Mutating a minibinder against a SCAN box protein

Our target is a SCAN box domain-containing protein from Testudines.

Target sequence: METDKVLKWLLESQQQQAAQQQQQYTQLLQQLMAYRNLDPRDALIYLEVKKAVLDQTGISPETYRQRLRRSRFPAGARPRAVAQRIREDCWRWLEPDQKTGGQVAEEVALEQFIQVLPPGGKDWVQRHRPKTLAEAVTLTEDYMSAERPGTPARGGRPPLEEGHGG

Starting binder: PTVLEILRALLRSVRRSKRVSHRQVMIFAAAHRNVMQQPHSKADKREAYRLMLQIIEVMDRRMRQ

Structure prediction before any mutation:
């Protein structure tokens, strides 16, 4: 009956909303537990200020991913100092305190997939800033279709290397 | 003292500390409120946010230990 379907939809909607709230609460608790050496009220004040500063400056996990990508070993730098900076940037990029290990693994897989792309495809996919591996795959397929003009839309076959400028 | 002087002093204090104190958190919050609520030049705001980002990097490190 139509009424039963609407009620089921409303219940599922409420369950999704409750799950999102629980995830946000769990993430906050994980952050507060990482800051156990500070009074919880002070930790909350700090986190609010930190969030506001990052929002105002446009700093995001993507900022740290790009910083890691461009980093090099500075001349004369001490290895432990370089490692500490890389560790900090990884934590700010991936935010592992707020995620499962599987979620972190998926983010690393996305980054690796983009990095193994040929230069033209890599630039194309990176400019669109995909958030999931599935999005990156779709963008790559679109790029490969556009690179081979006249190829029919028959299952998006991988392009062979073809030189046209030659 | 100007808010930039306060932020620079806070940054030095946190760099020397092994732990973040209540006072350091209160000063950080107050300085941020000042930057948001009081008039500052564009250059001073930019510098203030640059300092606040550095303070965040140090405080996070201290709190996670």
């Amino acid at each position: 009956m139509e009424t039963d379907k609407v009620l089921k939809w409303l219940l599922e909607s409420q369950q999704q909303q409750a799950a999102q709230q629980q995830q946000q609460y769990t993430q906050l608790l994980q952050q507060l537990m990482a800051y156990r050496n500070l009074d919880p009220r002070d930790a909350l004040i700090y986190l609010e200020v930190k969030k506001a500063v990052l929002d105002q400056t446009g700093i995001s996990p993507e900022t740290y991913r790009q910083r890691l990508r461009r980093s090099r070993f500075p001349a004369g730098a001490r290895p432990r100092a370089v490692a500490q900076r890389i560790r900090e940037d990884c934590w700010r990029w991936l935010e592992p305190d707020q995620k499962t290990g599987g979620q972190v693994a998926e983010e690393v897989a996305l980054e690796q997939f983009i990095q193994v792309l040929p230069p033209g495809g890599k630039d194309w996919v990176q400019r669109h800033r995909p958030k999931t591996l599935a999005e990156a795959v779709t963008l790559t397929e679109d790029y490969m279709s556009a690179e081979r003009p006249g190829t029919p839309a028959r299952g998006g076959r991988p392009p062979l290397e073809e030189g046209h400028g030659g | 003292p100007t808010v930039l002087e306060i932020l620079r002093a806070l940054l030095r204090s946190v760099r020397r500390s092994k732990r973040v104190s209540h006072r350091q958190v209160m000063i950080f919050a107050a300085a941020h409120r000042n930057v948001m609520q009081q008039p500052h030049s564009k250059a001073d705001k930019r510098e203030a946010y640059r300092l606040m980002l550095q303070i965040i990097e140090v405080m996070d490190r201290r709190m996670r230990q």

Every structure here is computed, and every effect on binding is a prediction drawn from the modelled interface rather than a measurement.

We begin with Tyr49 to Glu. Assuming the binder acquires this mutation, the complex is predicted to be as stable as before. The tyrosine, on the binder's third helix, lies against the target's Val53, Gln56 and Thr57, while glutamate keeps only Thr57. The ring seems dispensable, and the starting design remains our best so far, the incumbent.

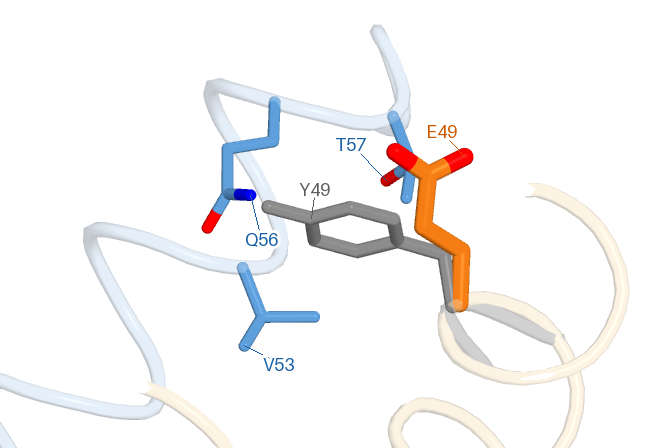
Tyr49 to Glu, with the old side chain gray, the new one orange, and the target's Val53, Gln56 and Thr57 blue. Each close-up shows one of several predicted models, with close polar atoms joined by dashes; only those that persist from model to model count as bonds in the text.

With Met36 to Gln, in the second helix, the binder is expected to grip about the same. Methionine rests on the target's Gln56, and glutamine finds no lasting partner, so that contact probably adds little. The incumbent stays.

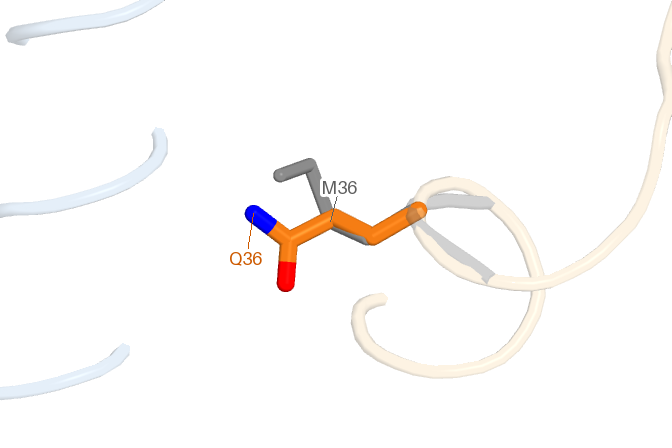
Met36 to Gln, with the old binder superimposed on the new pose and no target residue near enough to draw.

In the variant combining Tyr49 to Met, Ile56 to Met, Met59 to Phe and Arg64 to Tyr, the predicted hold is unchanged. Met56 extends its packing to the target's Tyr46 and Leu54, Phe59 stays on Tyr46, and the new tyrosine meets Ala81 and Arg85. Salt bridges to the target's Arg92 and Glu88 disappear, perhaps cancelling those gains. We carry none of these forward.

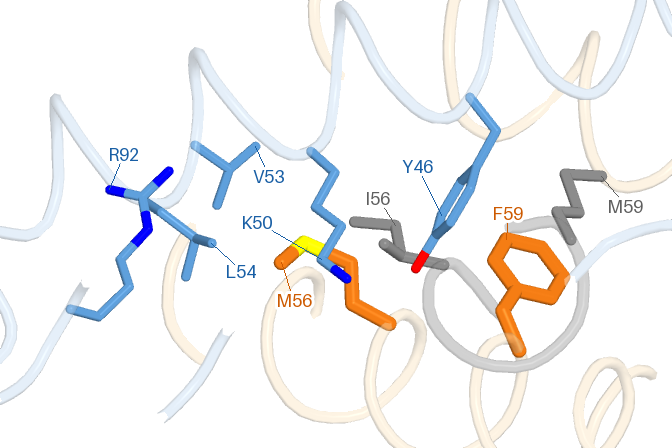
Ile56 to Met and Met59 to Phe beside the target's Tyr46, Lys50, Val53 and Leu54.

Assuming the binder acquires Leu53 to Tyr, the modelled complex is about as stable as before. Leucine sits on the target's Val53, Thr57 and Ile59. Tyrosine keeps Ile59, reaches Leu54 and hydrogen-bonds to the target's Tyr64. It looks like an even trade, so we keep the incumbent.

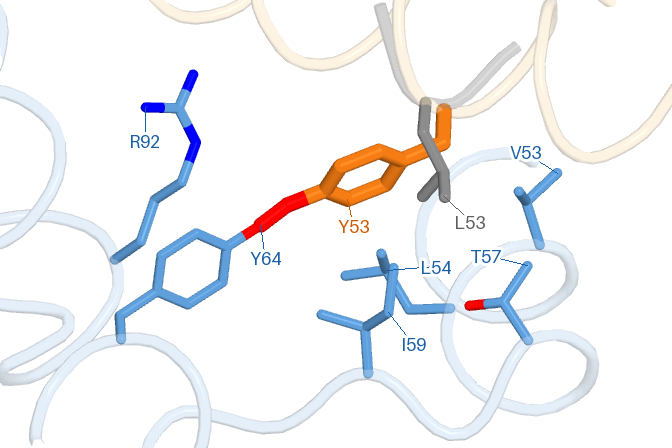
Leu53 to Tyr among the target's Val53, Leu54, Thr57, Ile59 and Tyr64.

With Val25 to Leu, Ile56 to Val, Asp60 to Gly and Arg62 to Lys, the predicted grip is far worse. No reliable pose emerges, so we can only reason from the old contacts. Val25 nestles among the target's Leu38, Asp42, Ile45 and Tyr46, where leucine may be crowded. Glycine gives up Asp60's salt bridges to the target's Lys50 and Arg92, and tends to weaken helices.

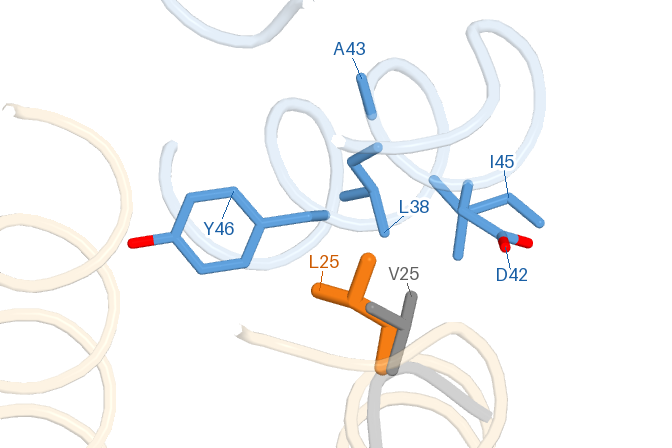
Val25 to Leu, overlaid on the earlier pose near the target's Leu38, Asp42, Ile45 and Tyr46.

In the variant with Ala29 to Phe, Tyr49 to Glu, Leu53 to Val and Ile56 to Gln, the computed hold is far weaker, and the binder cannot be placed with confidence. Glu49 is harmless alone, so suspicion falls on the others. Phenylalanine may not fit beside the target's Ile45 and Val49, while a shorter residue 53 and a polar residue 56 could cover the target's Val53 poorly.

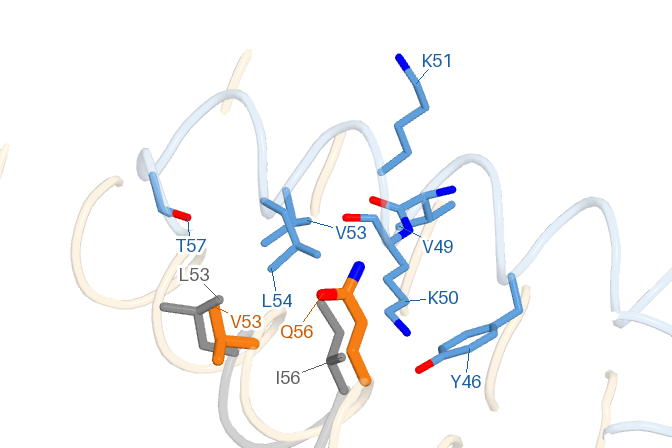
Ile56 to Gln and Leu53 to Val, overlaid on the earlier pose by the target's Lys50, Val53 and Thr57.

Assuming the binder acquires Arg19 to Asp, Phe28 to Tyr, Ile56 to Phe and Arg61 to Tyr, the complex is predicted to be far less stable. Again the pose is uncertain. Phe28 lies on the target's Tyr46 and Val49, and Ile56 on Lys50 and Val53, so an added hydroxyl or a rigid ring might disturb the fit. We cannot single out a cause.

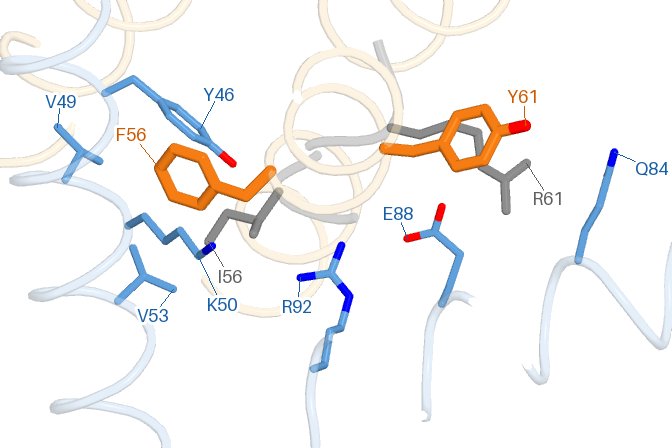
Ile56 to Phe and Arg61 to Tyr, overlaid on the earlier pose near the target's Lys50, Val53 and Glu88.

With Lys45 to Arg, Tyr49 to Glu, Asp60 to Glu and Arg61 to Asn, the binder is predicted to grip better. Like the aspartate, Glu60 bonds to the target's Tyr46 and Lys50. It loses Arg92, but with its extra carbon it also hydrogen-bonds to Tyr35 and packs against both tyrosines. Nearby, the binder's Met63 gains a backbone hydrogen bond with the target's Arg36, and its Arg64 settles on Tyr35. Salt bridges to the target's Glu88 from residue 61 and to Arg67 from residue 57 are lost, and neither Arg45 nor Asn61 has a steady partner. Glu60 is a plausible source of the gain, though it is not tested alone. This design becomes the incumbent, with all four mutations.

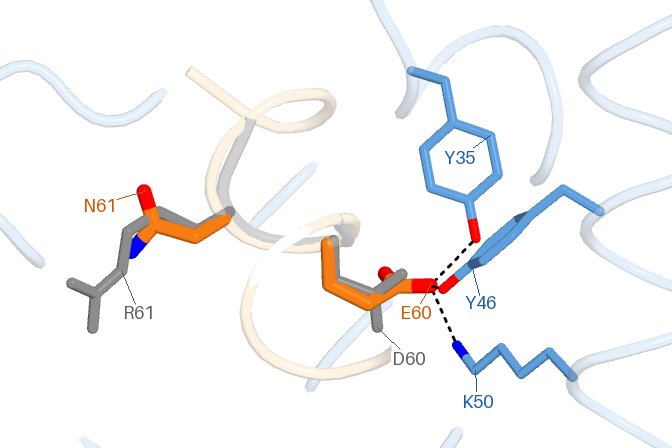
Asp60 to Glu and Arg61 to Asn, with the old binder superimposed on the new pose, beside the target's Tyr35, Tyr46 and Lys50.

In the Ser21 to Thr variant, the expected hold is unchanged. Neither side chain at this loop position engages the target consistently, and we keep serine.

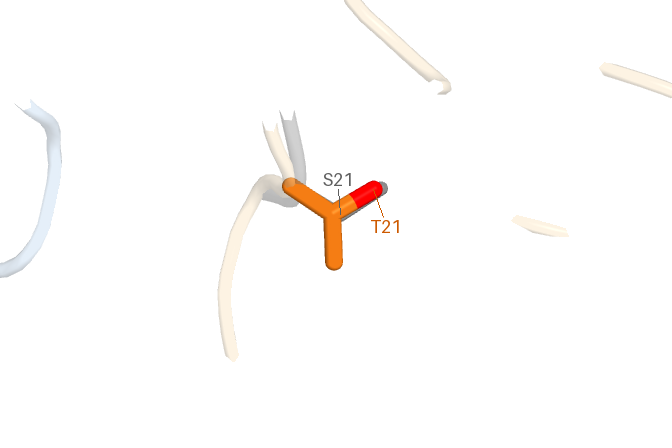
Ser21 to Thr, with no target residue within drawing range.

Assuming the binder acquires Ala29 to Leu, Glu49 to Met, Glu60 to Ser and Arg64 to Ala, the modelled complex is far less stable. Serine still hydrogen-bonds to the target's Lys50 but misses Tyr35 and Tyr46. Alanine loses Arg64's packing and its salt bridge to the target's Glu88. The binder shifts, and fresh packing from Leu29 and Met49 apparently cannot compensate.

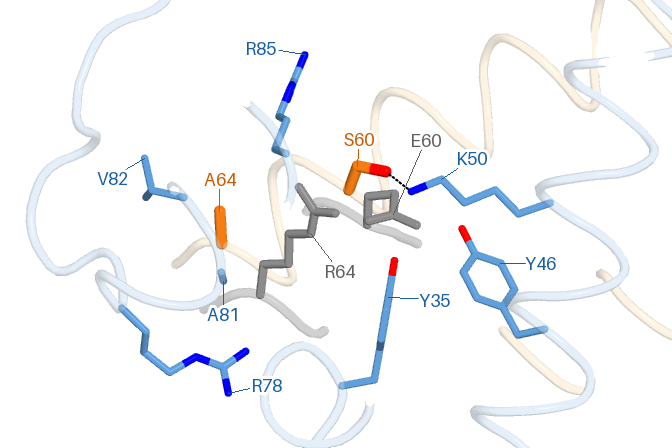
Arg64 to Ala and Glu60 to Ser near the target's Tyr35, Tyr46, Lys50 and Arg85.

With Leu53 to Met, Glu57 to Leu, Glu60 to Lys and Arg64 to Ala, the computed grip is far worse, with no dependable pose. Lys60 would put a positive charge beside the target's Lys50, turning attraction into likely repulsion, and Arg64's side chain is missing again.

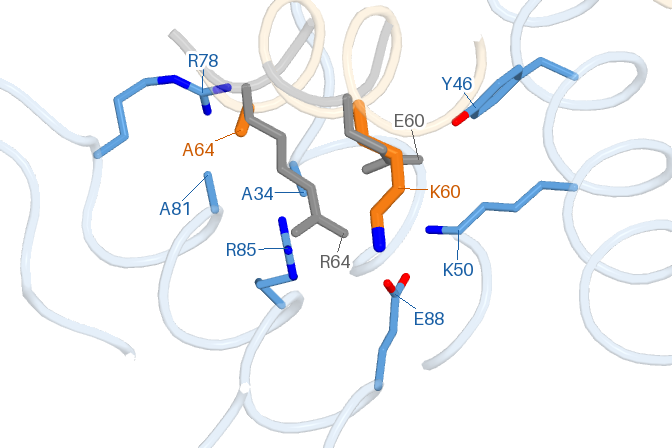
Arg64 to Ala and Glu60 to Lys, overlaid on the earlier pose by the target's Tyr46, Lys50 and Glu88.

In the variant with Val20 to Ala, His22 to Leu, His32 to Phe and Glu57 to Leu, the predicted hold is far weaker and the placement unresolved. In the incumbent, His22 hydrogen-bonds to the target's Asp42, and His32 to Gln56. Neither replacement can do that, which may contribute.

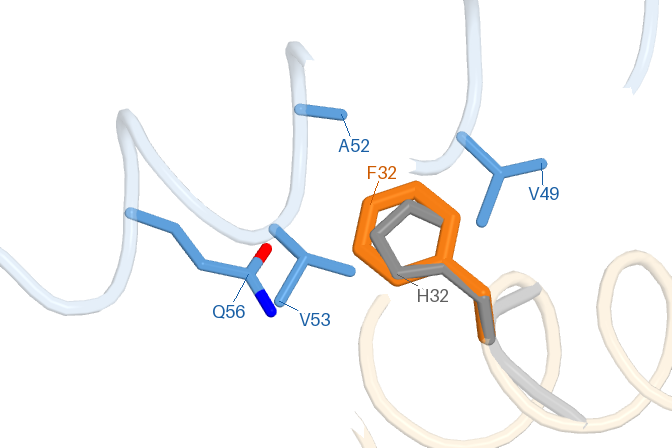
His32 to Phe, overlaid on the earlier pose beside the target's Val49, Val53 and Gln56.

Assuming the binder acquires Val25 to Ala, Phe28 to Leu, Glu49 to Leu and Leu53 to Lys, we expect a far less stable complex. No convincing pose appears. Smaller residues at 25 and 28 would thin the packing around the target's Tyr46, and lysine would bring a charge to the nonpolar Val53 and Ile59.

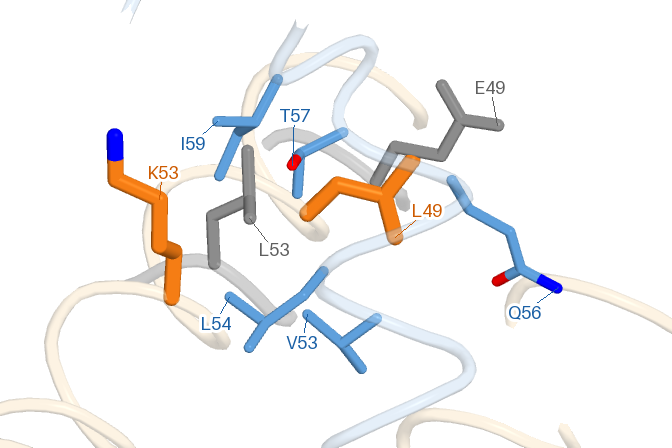
Leu53 to Lys and Glu49 to Leu near the target's Val53, Thr57 and Ile59.

With Glu49 to Pro, Ile56 to Asp, Glu60 to Ala and Arg64 to Glu, the modelled grip is worse. Asp56 and Glu64 form new salt bridges to the target's Arg67 and Arg85. But Ala60 forfeits the glutamate's bonds, residue 56 leaves the target's Val53, and proline may strain the helix. The incumbent stands.

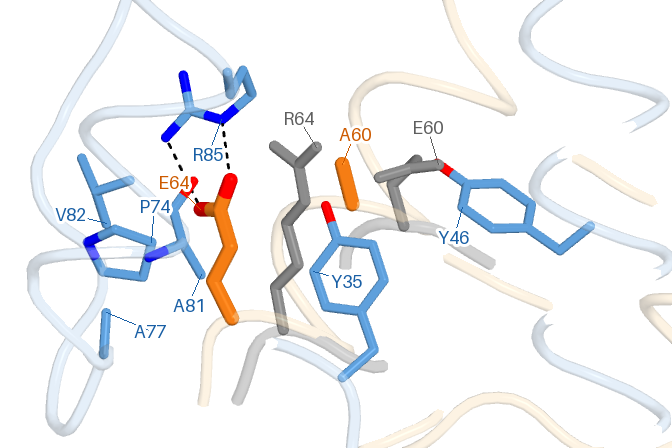
Arg64 to Glu and Glu60 to Ala near the target's Tyr35, Tyr46 and Arg85.

In the Leu53 to Tyr variant of this incumbent, the predicted hold is stronger. The ring again trades the target's Val53 and Thr57 for Leu54 while keeping Ile59, but now it hydrogen-bonds to Arg67 rather than Tyr64. The same mutation makes little difference in the starting design, so its value seems to depend on the surrounding residues, perhaps because Arg67 is no longer paired with the binder's Glu57. This is our new incumbent.

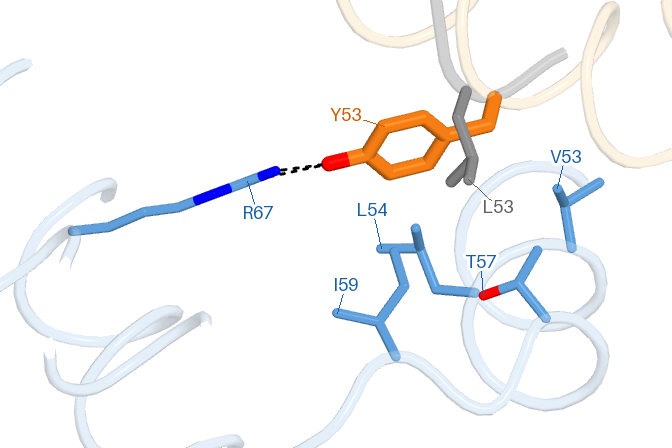
Leu53 to Tyr among the target's Leu54, Ile59 and Arg67.

Assuming the binder acquires His32 to Thr, Glu49 to His, Ile56 to Leu and Glu57 to Trp, the computed complex is far less stable. Thr32 falls short of the target's Val53, residue 56 leaves it too, and the binder's Phe28 slips off Tyr46. Yet His49 bonds to the target's Gln56 and Trp57 meets Arg92, so the contacts do not readily explain so large a drop.

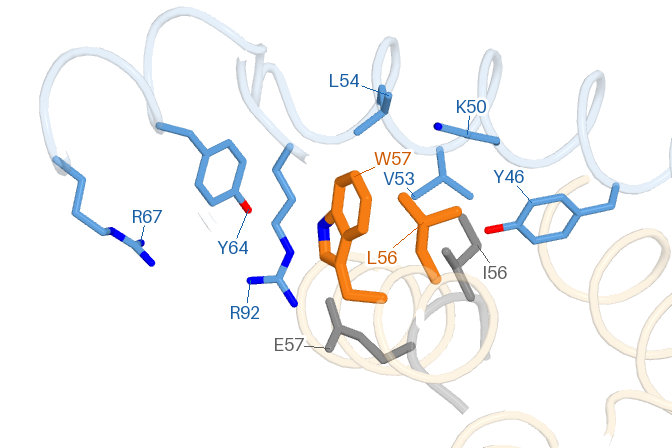
Ile56 to Leu and Glu57 to Trp near the target's Tyr46, Val53, Leu54 and Arg92.

With Phe28 to Ala, the binder is predicted to grip worse. The ring covers the target's Tyr46 and Val49, and alanine reaches neither. Because this mutation comes alone, it is good evidence that the ring matters.

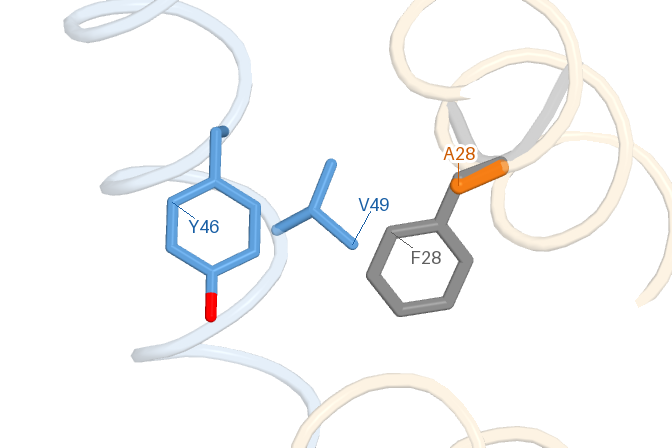
Phe28 to Ala opposite the target's Tyr46 and Val49.

In the variant with Ser13 to Glu, Met36 to Gln, Met52 to Ala and Tyr53 to Leu, the expected hold is far weaker. Leu53 loses the target's Leu54 and Arg67, and the binder's Arg64 comes off Tyr35. Ala52 still touches the target's Val53, Gln36 bonds to Gln56, and Glu13 has no steady partner. Losing the tyrosine probably explains only part of the decline.

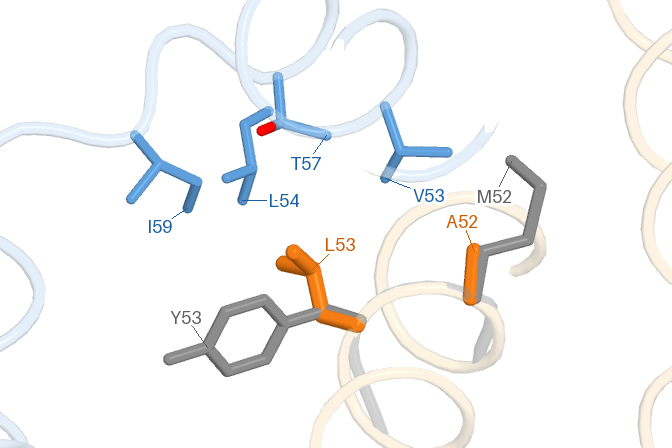
Tyr53 to Leu and Met52 to Ala, with the old binder superimposed on the new pose, by the target's Val53, Leu54 and Ile59.

The incumbent is therefore our best design overall. It carries Arg45, Glu49, Tyr53, Glu60 and Asn61, has a confidently modelled interface, and is predicted to bind far better than the start.

Final binder: PTVLEILRALLRSVRRSKRVSHRQVMIFAAAHRNVMQQPHSKADRREAERLMYQIIEVMENRMRQ

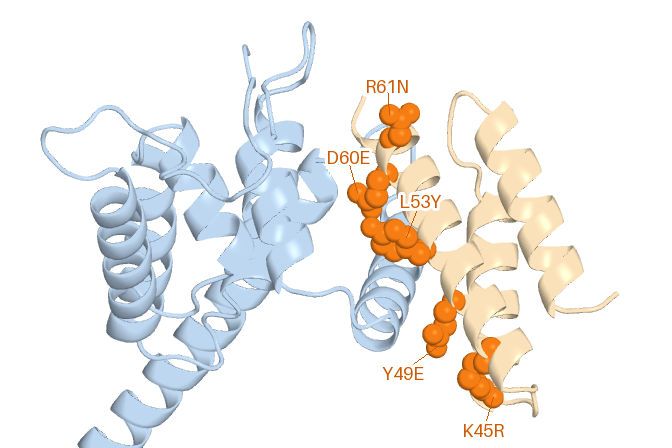
The final complex, with the target pale blue, the binder pale orange and the mutated side chains as orange spheres.

So what does this target want? The predictions favor nonpolar cover along its helix from Ile45 to Leu54, supplied by the binder's Val25, Phe28, Met52, Ile56 and Met59, with His22 and His32 alongside. They favor an acid at binder position 60, preferably glutamate, to join the target's Tyr35, Tyr46 and Lys50, with Met63 and Arg64 packing nearby. In that setting, they favor tyrosine at 53, which offers a ring to the target's Leu54 and Ile59 and a hydroxyl to Arg67. Binder positions 21, 36 and 49 tolerate the single changes tried.

The clearest thing to avoid is stripping the ring from position 28. Small or positive residues at 60, polar ones at 56, resizing Val25 and replacing the histidines also accompany weaker predicted binding, although we see those only in combination with other mutations.